Scientist: The target is a sulfurtransferase from Brachyspira: MLKSLNVQEAADLIKSGNDIKLLDVRSKMEVNMTGAIEGSILIDLNDPKAENLVNGLDKSEKYLLYCATGARSEALANYMDRNGFNEIYYLIYAGHSQLAMALAK

The starting binder is a nanobody, numbered sequentially along its chain: QVQLQESGGGLVQPGGSLRLSCAASGFTFSNYAMYWVRQAPEKGLEWVSTIRAGNGKTYYKDSVKGRFTVSRDNAKNTLYLQMNSLKPEDAAQYYCARDSILTGGAGYRGQGTQVTVSS

Here is the predicted structure of the unmutated complex.
């Protein structure tokens, strides 16, 4: 299952306590500048090790992907869907800043 | 290192059949979606077929649907393409390709195997 979420839906999913695994699909530089949402796994698509990291994840878990604007998250989500992941959500038309703000409320 | 080796090409008459094989090594084959792509002389790469990891769902270019069948044997690390009812327009160098986050099937290909269809 692959589904896009808006900011409120993503925040609600994280708050629900449904054991969601967070993937921050930004570069290392971006994460260093702002931090990541607590518990996030960094998937930097410019890192040559990123693909191996992704394929080493438990494909039966639930994943929520976010980046700066949604584009990298959508690309990785589609890759994960093609490669046997069971349940994938991604934040679209928004990113880390909007999601972090929504979670702080 | 990712290695892909295609085989099974050859010369066939229109209406004939061929079965292509792709031996994979250097990665966990069962974790990746796989593609068949082809290139005719002086043309770009053309997507032919996809098979997903996990559920093994298959997808085909419209012009080959019903004639070509992609399959995989994860125990043998091998991808197959059964090509039936071959047409002159199918003549091309055929490549198998491993899925990639950034490049899809464009980045990780073997050397290819030639399919020639002569009237």
């Amino acid at each position: 299952m692959l589904k896009s979420l808006n900011v409120q839906e993503a925040a609600d999913l994280i708050k629900s306590g449904n054991d969601i695994k967070l993937l921050d699909v930004r570069s290392k530089m971006e994460v260093n500048m702002t931090g990541a949402i607590e518990g996030s796994i960094l998937i930097d698509l410019n890192d040559p090790k990123a693909e191996n990291l992704v394929n080493g994840l438990d494909k039966s878990e639930k994943y929520l992907l976010y980046c700066a604007t949604g584009a990298r998250s959508e690309a990785l989500a589609n890759y994960m869907d093609r490669n046997g992941f069971n349940e994938i959500y991604y934040l679209i038309y928004a990113g880390h800043s909007q999601l972090a703000m929504a979670l702080a409320k | 290192q990712v290695q892909l080796q295609e085989s099974g090409g050859g010369l066939v008459q229109p209406g004939g059949s061929l079965r292509l094989s792709c031996a994979a090594s250097g990665f966990t084959f069962s974790n990746y979606a796989m593609y068949w792509v082809r290139q005719a002389p002086e043309k770009g790469l053309e997507w032919v077929s996809t098979i997903r990891a996990g559920n093994g769902k298959t997808y085909y270019k419209d012009s080959v649907k019903g004639r070509f069948t992609v399959s995989r044997d994860n125990a043998k690390n091998t991808l197959y393409l059964q090509m039936n009812s071959l047409k002159p327009e199918d003549a091309a160098q055929y490549y198998c390709a491993r899925d990639s986050i950034l490049t899809g099937g464009a980045g990780y290909r073997g050397q290819g195997t030639q399919v020639t269809v002569s009237s």

Colleague: All structures and outcomes here are computed predictions, so real binding may differ.

Scientist: What does R98Q+S100M do in the binder's CDR3?

Colleague: R98 forms a salt bridge with target E51, while S100 grazes target E51, Y79 and R82. The variant is predicted to bind far worse, with no reliable pose. Losing the charge pair may be responsible, but neither edit is isolated.

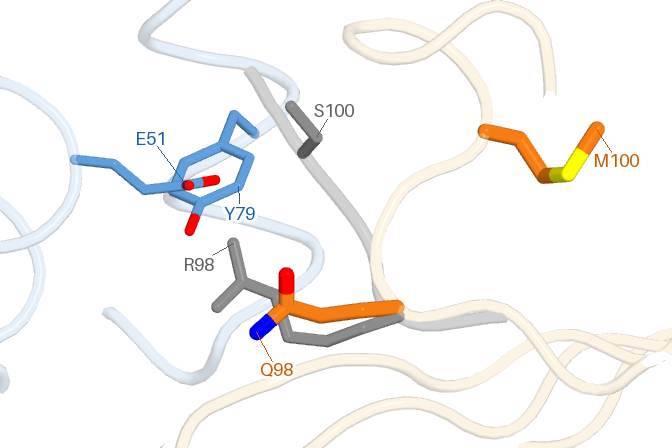
R98Q+S100M overlaid on the earlier pose, with old side chains gray, new ones orange, and target E51 and Y79 blue. In every panel, a dashed line is a polar contact in that particular model; the description keeps to bonds found in a majority of the models.

Scientist: And I101Y, in the same loop?

Colleague: I101 rests against target L45, E51, L76 and Y79, and its backbone hydrogen-bonds to E51. The edit is expected to reduce affinity sharply. No convincing pose emerges, perhaps because tyrosine is too bulky for this largely hydrophobic patch.

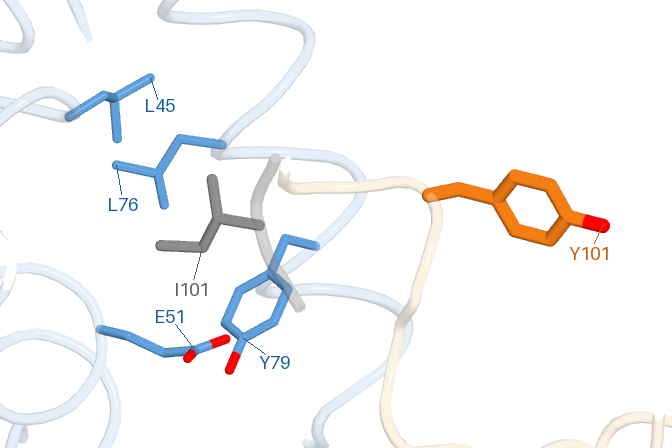
I101Y overlaid on the earlier pose, beside target L45, E51, L76 and Y79.

Scientist: What about R98Y+D99H?

Colleague: R98 pairs with target E51. Its neighbor D99 lies against target Y79, forms a salt bridge with R82 and hydrogen-bonds to N83. By the model, the variant is far less likely to bind. Its placement is uncertain, plausibly because both charge pairs are removed.

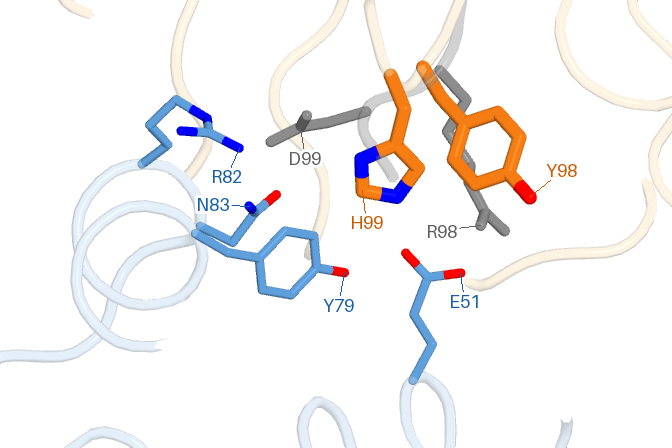
R98Y+D99H overlaid on the earlier pose, near target E51, Y79, R82 and N83.

Scientist: How does A53D fare in CDR2?

Colleague: A53 shares a backbone-to-backbone hydrogen bond with target R82 and sits against N83. The variant is predicted to bind worse and has no dependable pose. So close an approach may leave little room for a charged group.

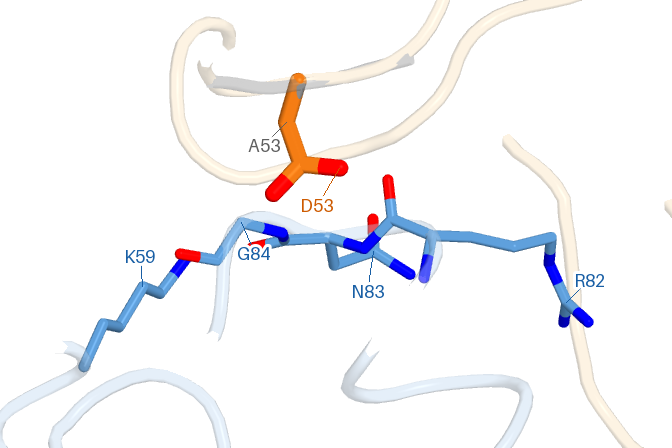
A53D overlaid on the earlier pose, near target K59, R82, N83 and G84.

Scientist: What happens with Y35F+L102R?

Colleague: Y35 in CDR1 hydrogen-bonds to target R82, and L102 in CDR3 brushes target L45. Together the edits are expected to enhance affinity, giving a new running best. F35 and R102 touch those same partners only lightly, while binder I101 trades target L45 for V54. These contacts don't explain the gain, and neither edit can be credited alone.

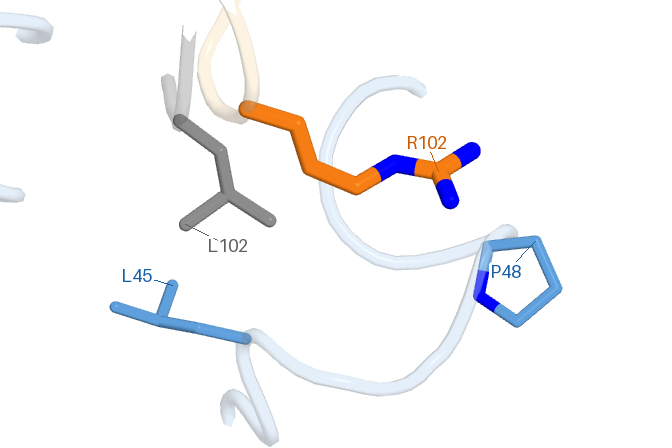
L102R beside target L45 and P48.

Scientist: Building on that, what does N31R+A53D do?

Colleague: N31 in CDR1 skims target K59 and N83, while A53 holds target R82 and N83. The pair is predicted to bind much worse than the running best, without a trustworthy pose. A53D is unfavorable alone in the starting design, so it probably contributes; the share of N31R is unclear.

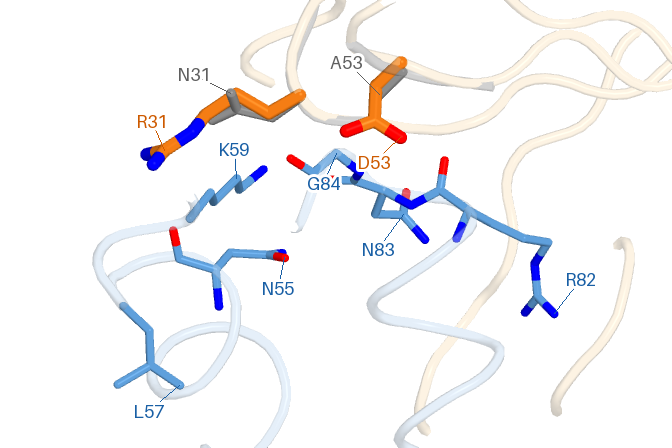
N31R+A53D overlaid on the earlier pose, near target K59, R82 and N83.

Scientist: And R52K in CDR2?

Colleague: R52 lies against target D81 and R82, with a salt bridge to D81 and a hydrogen bond to its backbone. The variant is more likely to bind, by the model, and becomes the running best. K52 keeps the salt bridge and the R82 packing but loses the hydrogen bond. The slimmer lysine may fit more easily, though the contacts don't establish that.

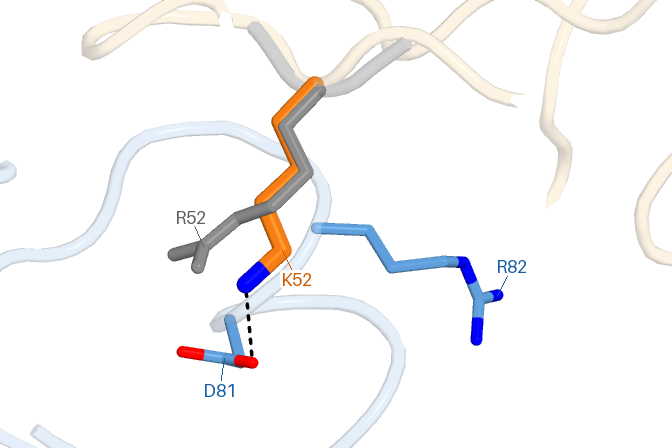
R52K beside target D81 and R82.

Scientist: How does the round with G54T+D99E go?

Colleague: G54 in CDR2 just reaches target G84, and D99 engages target Y79, R82 and N83. These edits are expected to reduce affinity greatly. Yet E99 keeps those interactions, and T54 packs against target G84 and hydrogen-bonds to the D81 and G84 backbones. Binder I101 does lose its backbone bond to target E51, so the larger side chains may displace CDR3.

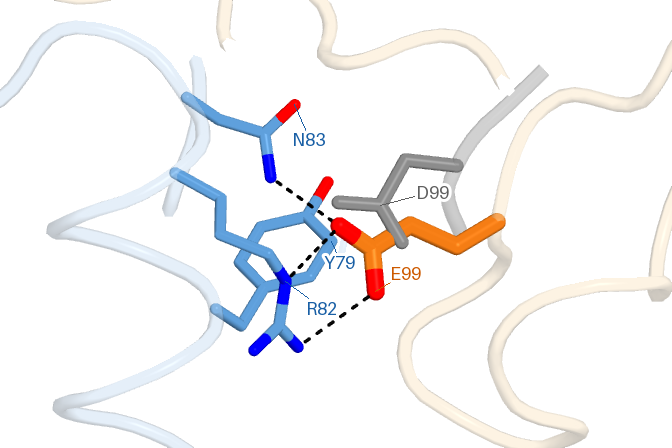
D99E beside target Y79, R82 and N83.

Scientist: What about K52P?

Colleague: K52 pairs with target D81 and leans on R82. The proline variant is predicted to bind far worse. P52 retains only a glancing contact with R82, suggesting that the salt bridge matters, although proline could also distort the loop.

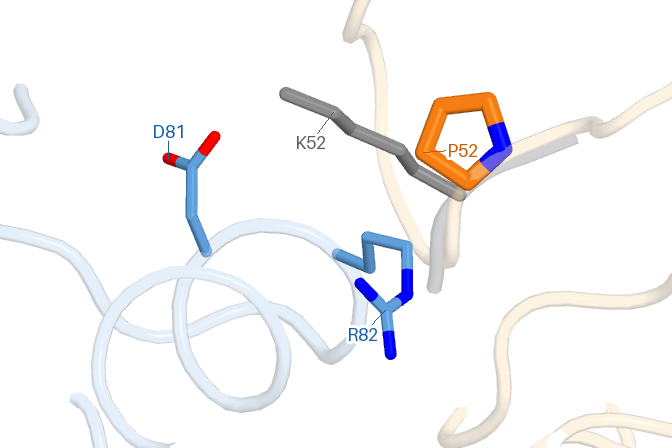
K52P beside target D81 and R82.

Scientist: And D99Q?

Colleague: D99 has its salt bridge to target R82, plus contacts with Y79 and N83. By the model, glutamine makes binding much less likely. Q99 only hydrogen-bonds to R82, while binder I101 regains target L45. Both the missing charge and the extra length may hurt.

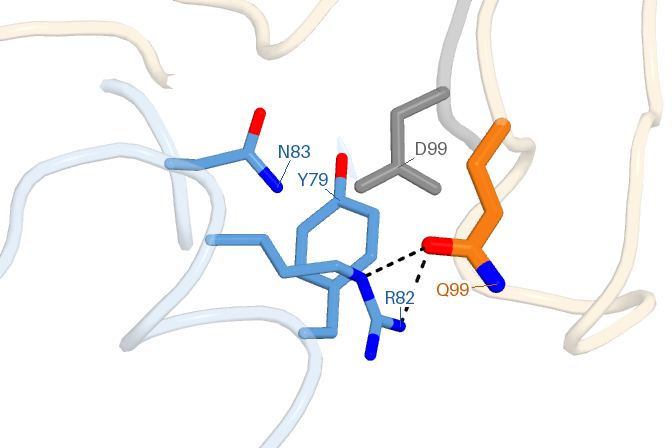
D99Q beside target Y79, R82 and N83.

Scientist: What comes of F35I+R102K?

Colleague: F35 lightly touches target R82, and R102 skims target L45, D47 and P48. The variant is predicted to bind worse. I35 has no lasting contact, and K102 grazes target L45 and N46. Binder S100 gains a hydrogen bond to target E51, binder Y32 loses one to target N55, and binder I101 shifts from target V54 to L45. That rearrangement may be the cost, and either edit could cause it.

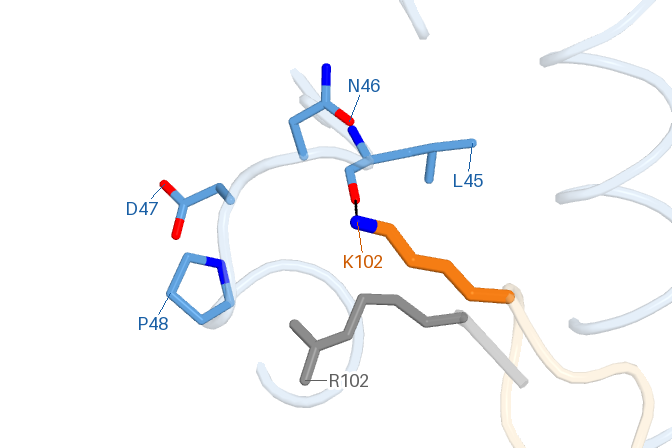
R102K beside target L45, N46, D47 and P48.

Scientist: How about Y32D+K52D?

Colleague: Y32 in CDR1 packs against and hydrogen-bonds to target N55, while K52 pairs with target D81. The combination is expected to reduce affinity steeply, and no reliable pose remains. D52 probably repels target D81, and losing the aromatic ring may add to that.

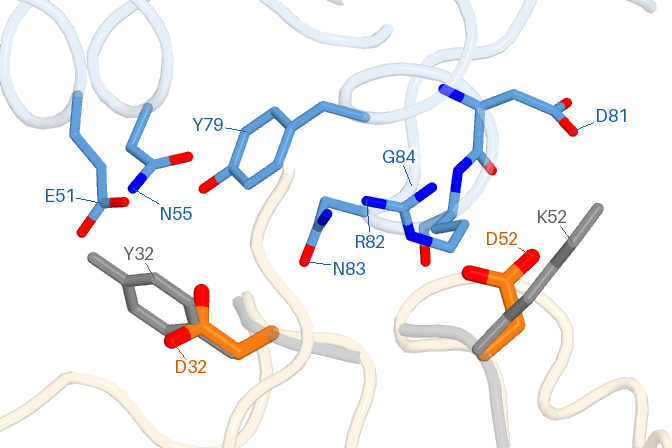
Y32D+K52D overlaid on the earlier pose, near target N55, D81 and R82.

Scientist: What does D99N do?

Colleague: D99 contacts target Y79 and N83 and balances the charge of R82. With asparagine, the design is less likely to bind, by the model. N99 packs against all three and keeps the N83 hydrogen bond, but has no salt bridge. New backbone bonds link binder N31 to target N83 and binder G104 to target R82, and binder I101 swaps target V54 for L45. Since the penalty is milder than with glutamine, both short length and negative charge seem to count.

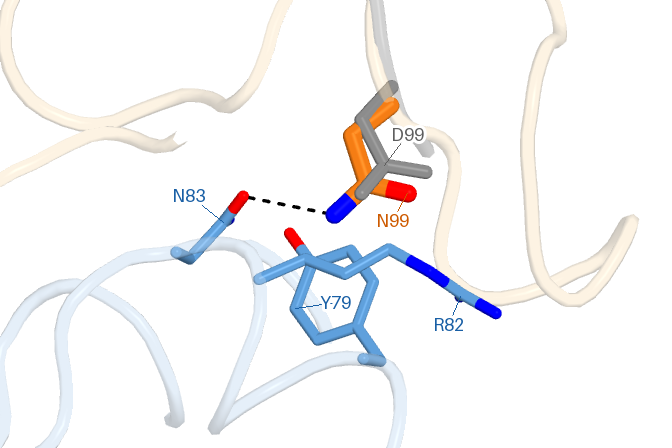
D99N beside target Y79, R82 and N83.

Scientist: And G104M+A106P in CDR3?

Colleague: Neither original residue touches the target consistently. The variant is predicted to bind better and becomes the running best. M104 settles against target L45 and A75, P106 makes no steady contact, and binder D99 adds packing with target N83. Methionine may extend the hydrophobic interface and proline may stiffen the loop, but their effects aren't separated.

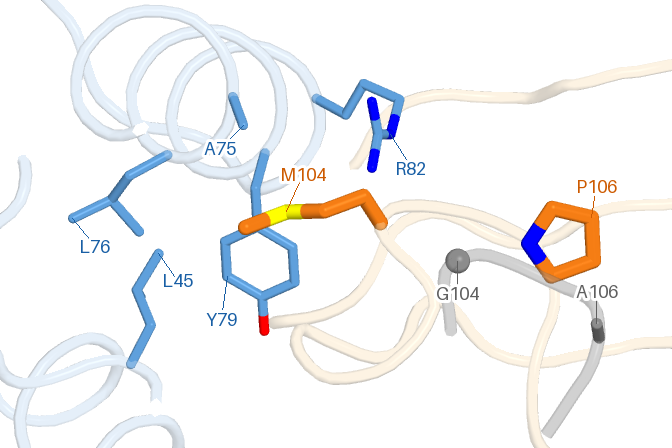
G104M+A106P with target L45, A75, L76, Y79 and R82.

Scientist: From there, what about Y32R+A33L in CDR1?

Colleague: Y32 rests on target N55. A33 sits against target R82, and its backbone hydrogen-bonds to N83. The edits are expected to reduce affinity substantially, leaving the pose unresolved. Leucine may crowd a tight spot, and arginine may replace the ring poorly.

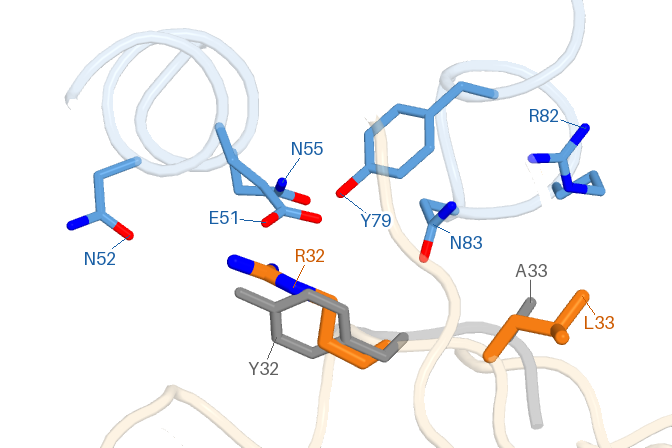
Y32R+A33L near target N55, R82 and N83.

Scientist: And Y32T+A33E?

Colleague: The same contacts with target N55, R82 and N83 are involved. This design is far less likely to bind, by the model, and has no credible pose. Glutamate could in principle pair with target R82, but both variants remove the ring at 32 and enlarge 33, so either change may be the problem.

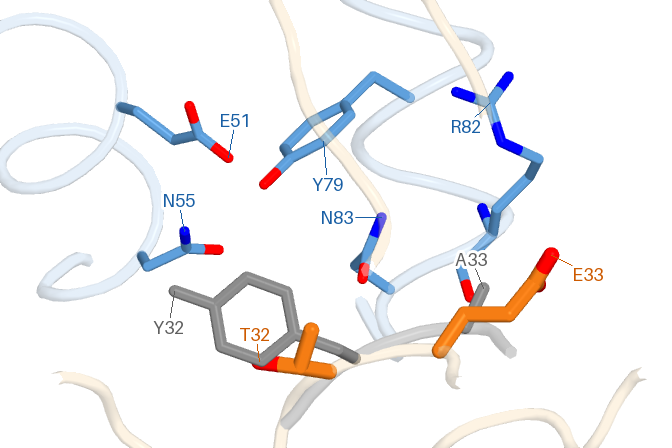
Y32T+A33E near target N55, R82 and N83.

Scientist: What happens with D99Y+S100W?

Colleague: D99 engages target Y79, R82 and N83, while S100 brushes target E51 and Y79. The variant is predicted to bind far worse and cannot be placed with confidence. The acidic partner for R82 is gone, and two large rings may overfill the space.

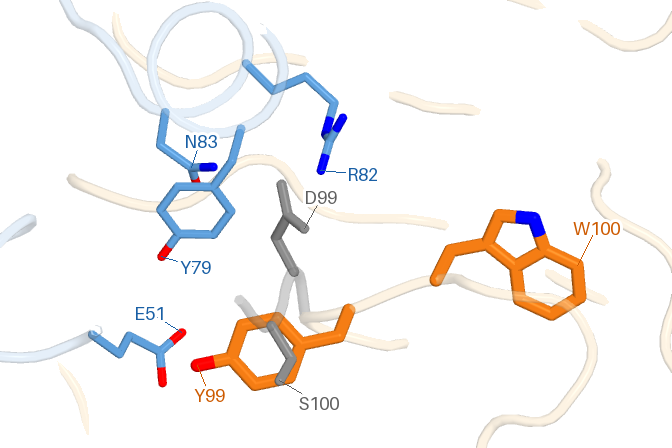
D99Y+S100W overlaid on the earlier pose, near target E51, Y79, R82 and N83.

Scientist: Which design is best overall?

Colleague: The one carrying Y35F+R52K+L102R+G104M+A106P. It is predicted to bind far better than the start, with moderate confidence in its interface. Its sequence is: QVQLQESGGGLVQPGGSLRLSCAASGFTFSNYAMFWVRQAPEKGLEWVSTIKAGNGKTYYKDSVKGRFTVSRDNAKNTLYLQMNSLKPEDAAQYYCARDSIRTMGPGYRGQGTQVTVSS

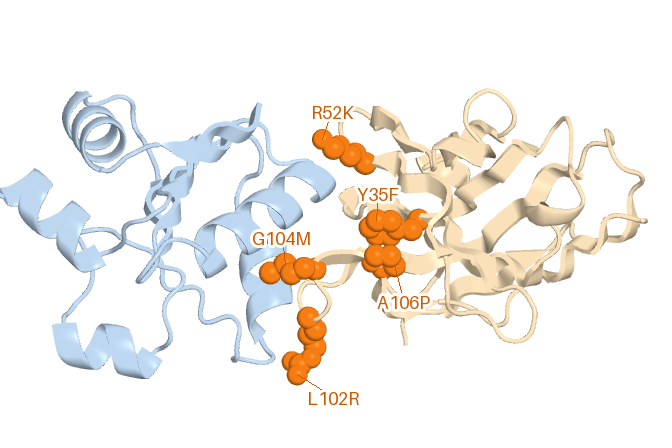
The final complex, with the target pale blue, the binder pale orange and the changed side chains as orange spheres.

Scientist: So what does this target want from a binder?

Colleague: The predictions favor matched charges on its helices: binder K52 for target D81, a short acidic D99 for target R82, and probably R98 for target E51, though R98 is never changed alone. They also favor aliphatic packing, with binder I101 against target V54, L76 and Y79, and binder M104, introduced with P106, against target L45 and A75. Small alanines at binder 33 and 53 seem to allow backbone bonds to target N83 and R82, while binder Y32 lays a ring against target N55. Binder F35 and R102 are favored as a pair, for unclear reasons.

The predictions argue against replacing binder D99, even with close relatives, removing the positive charge at 52, or putting aspartate at 53 or tyrosine at 101. Added bulk at 33 or 100 also looks risky, though that evidence comes only from paired edits. Extra hydrogen bonds do not by themselves improve predicted binding when existing contacts are disturbed.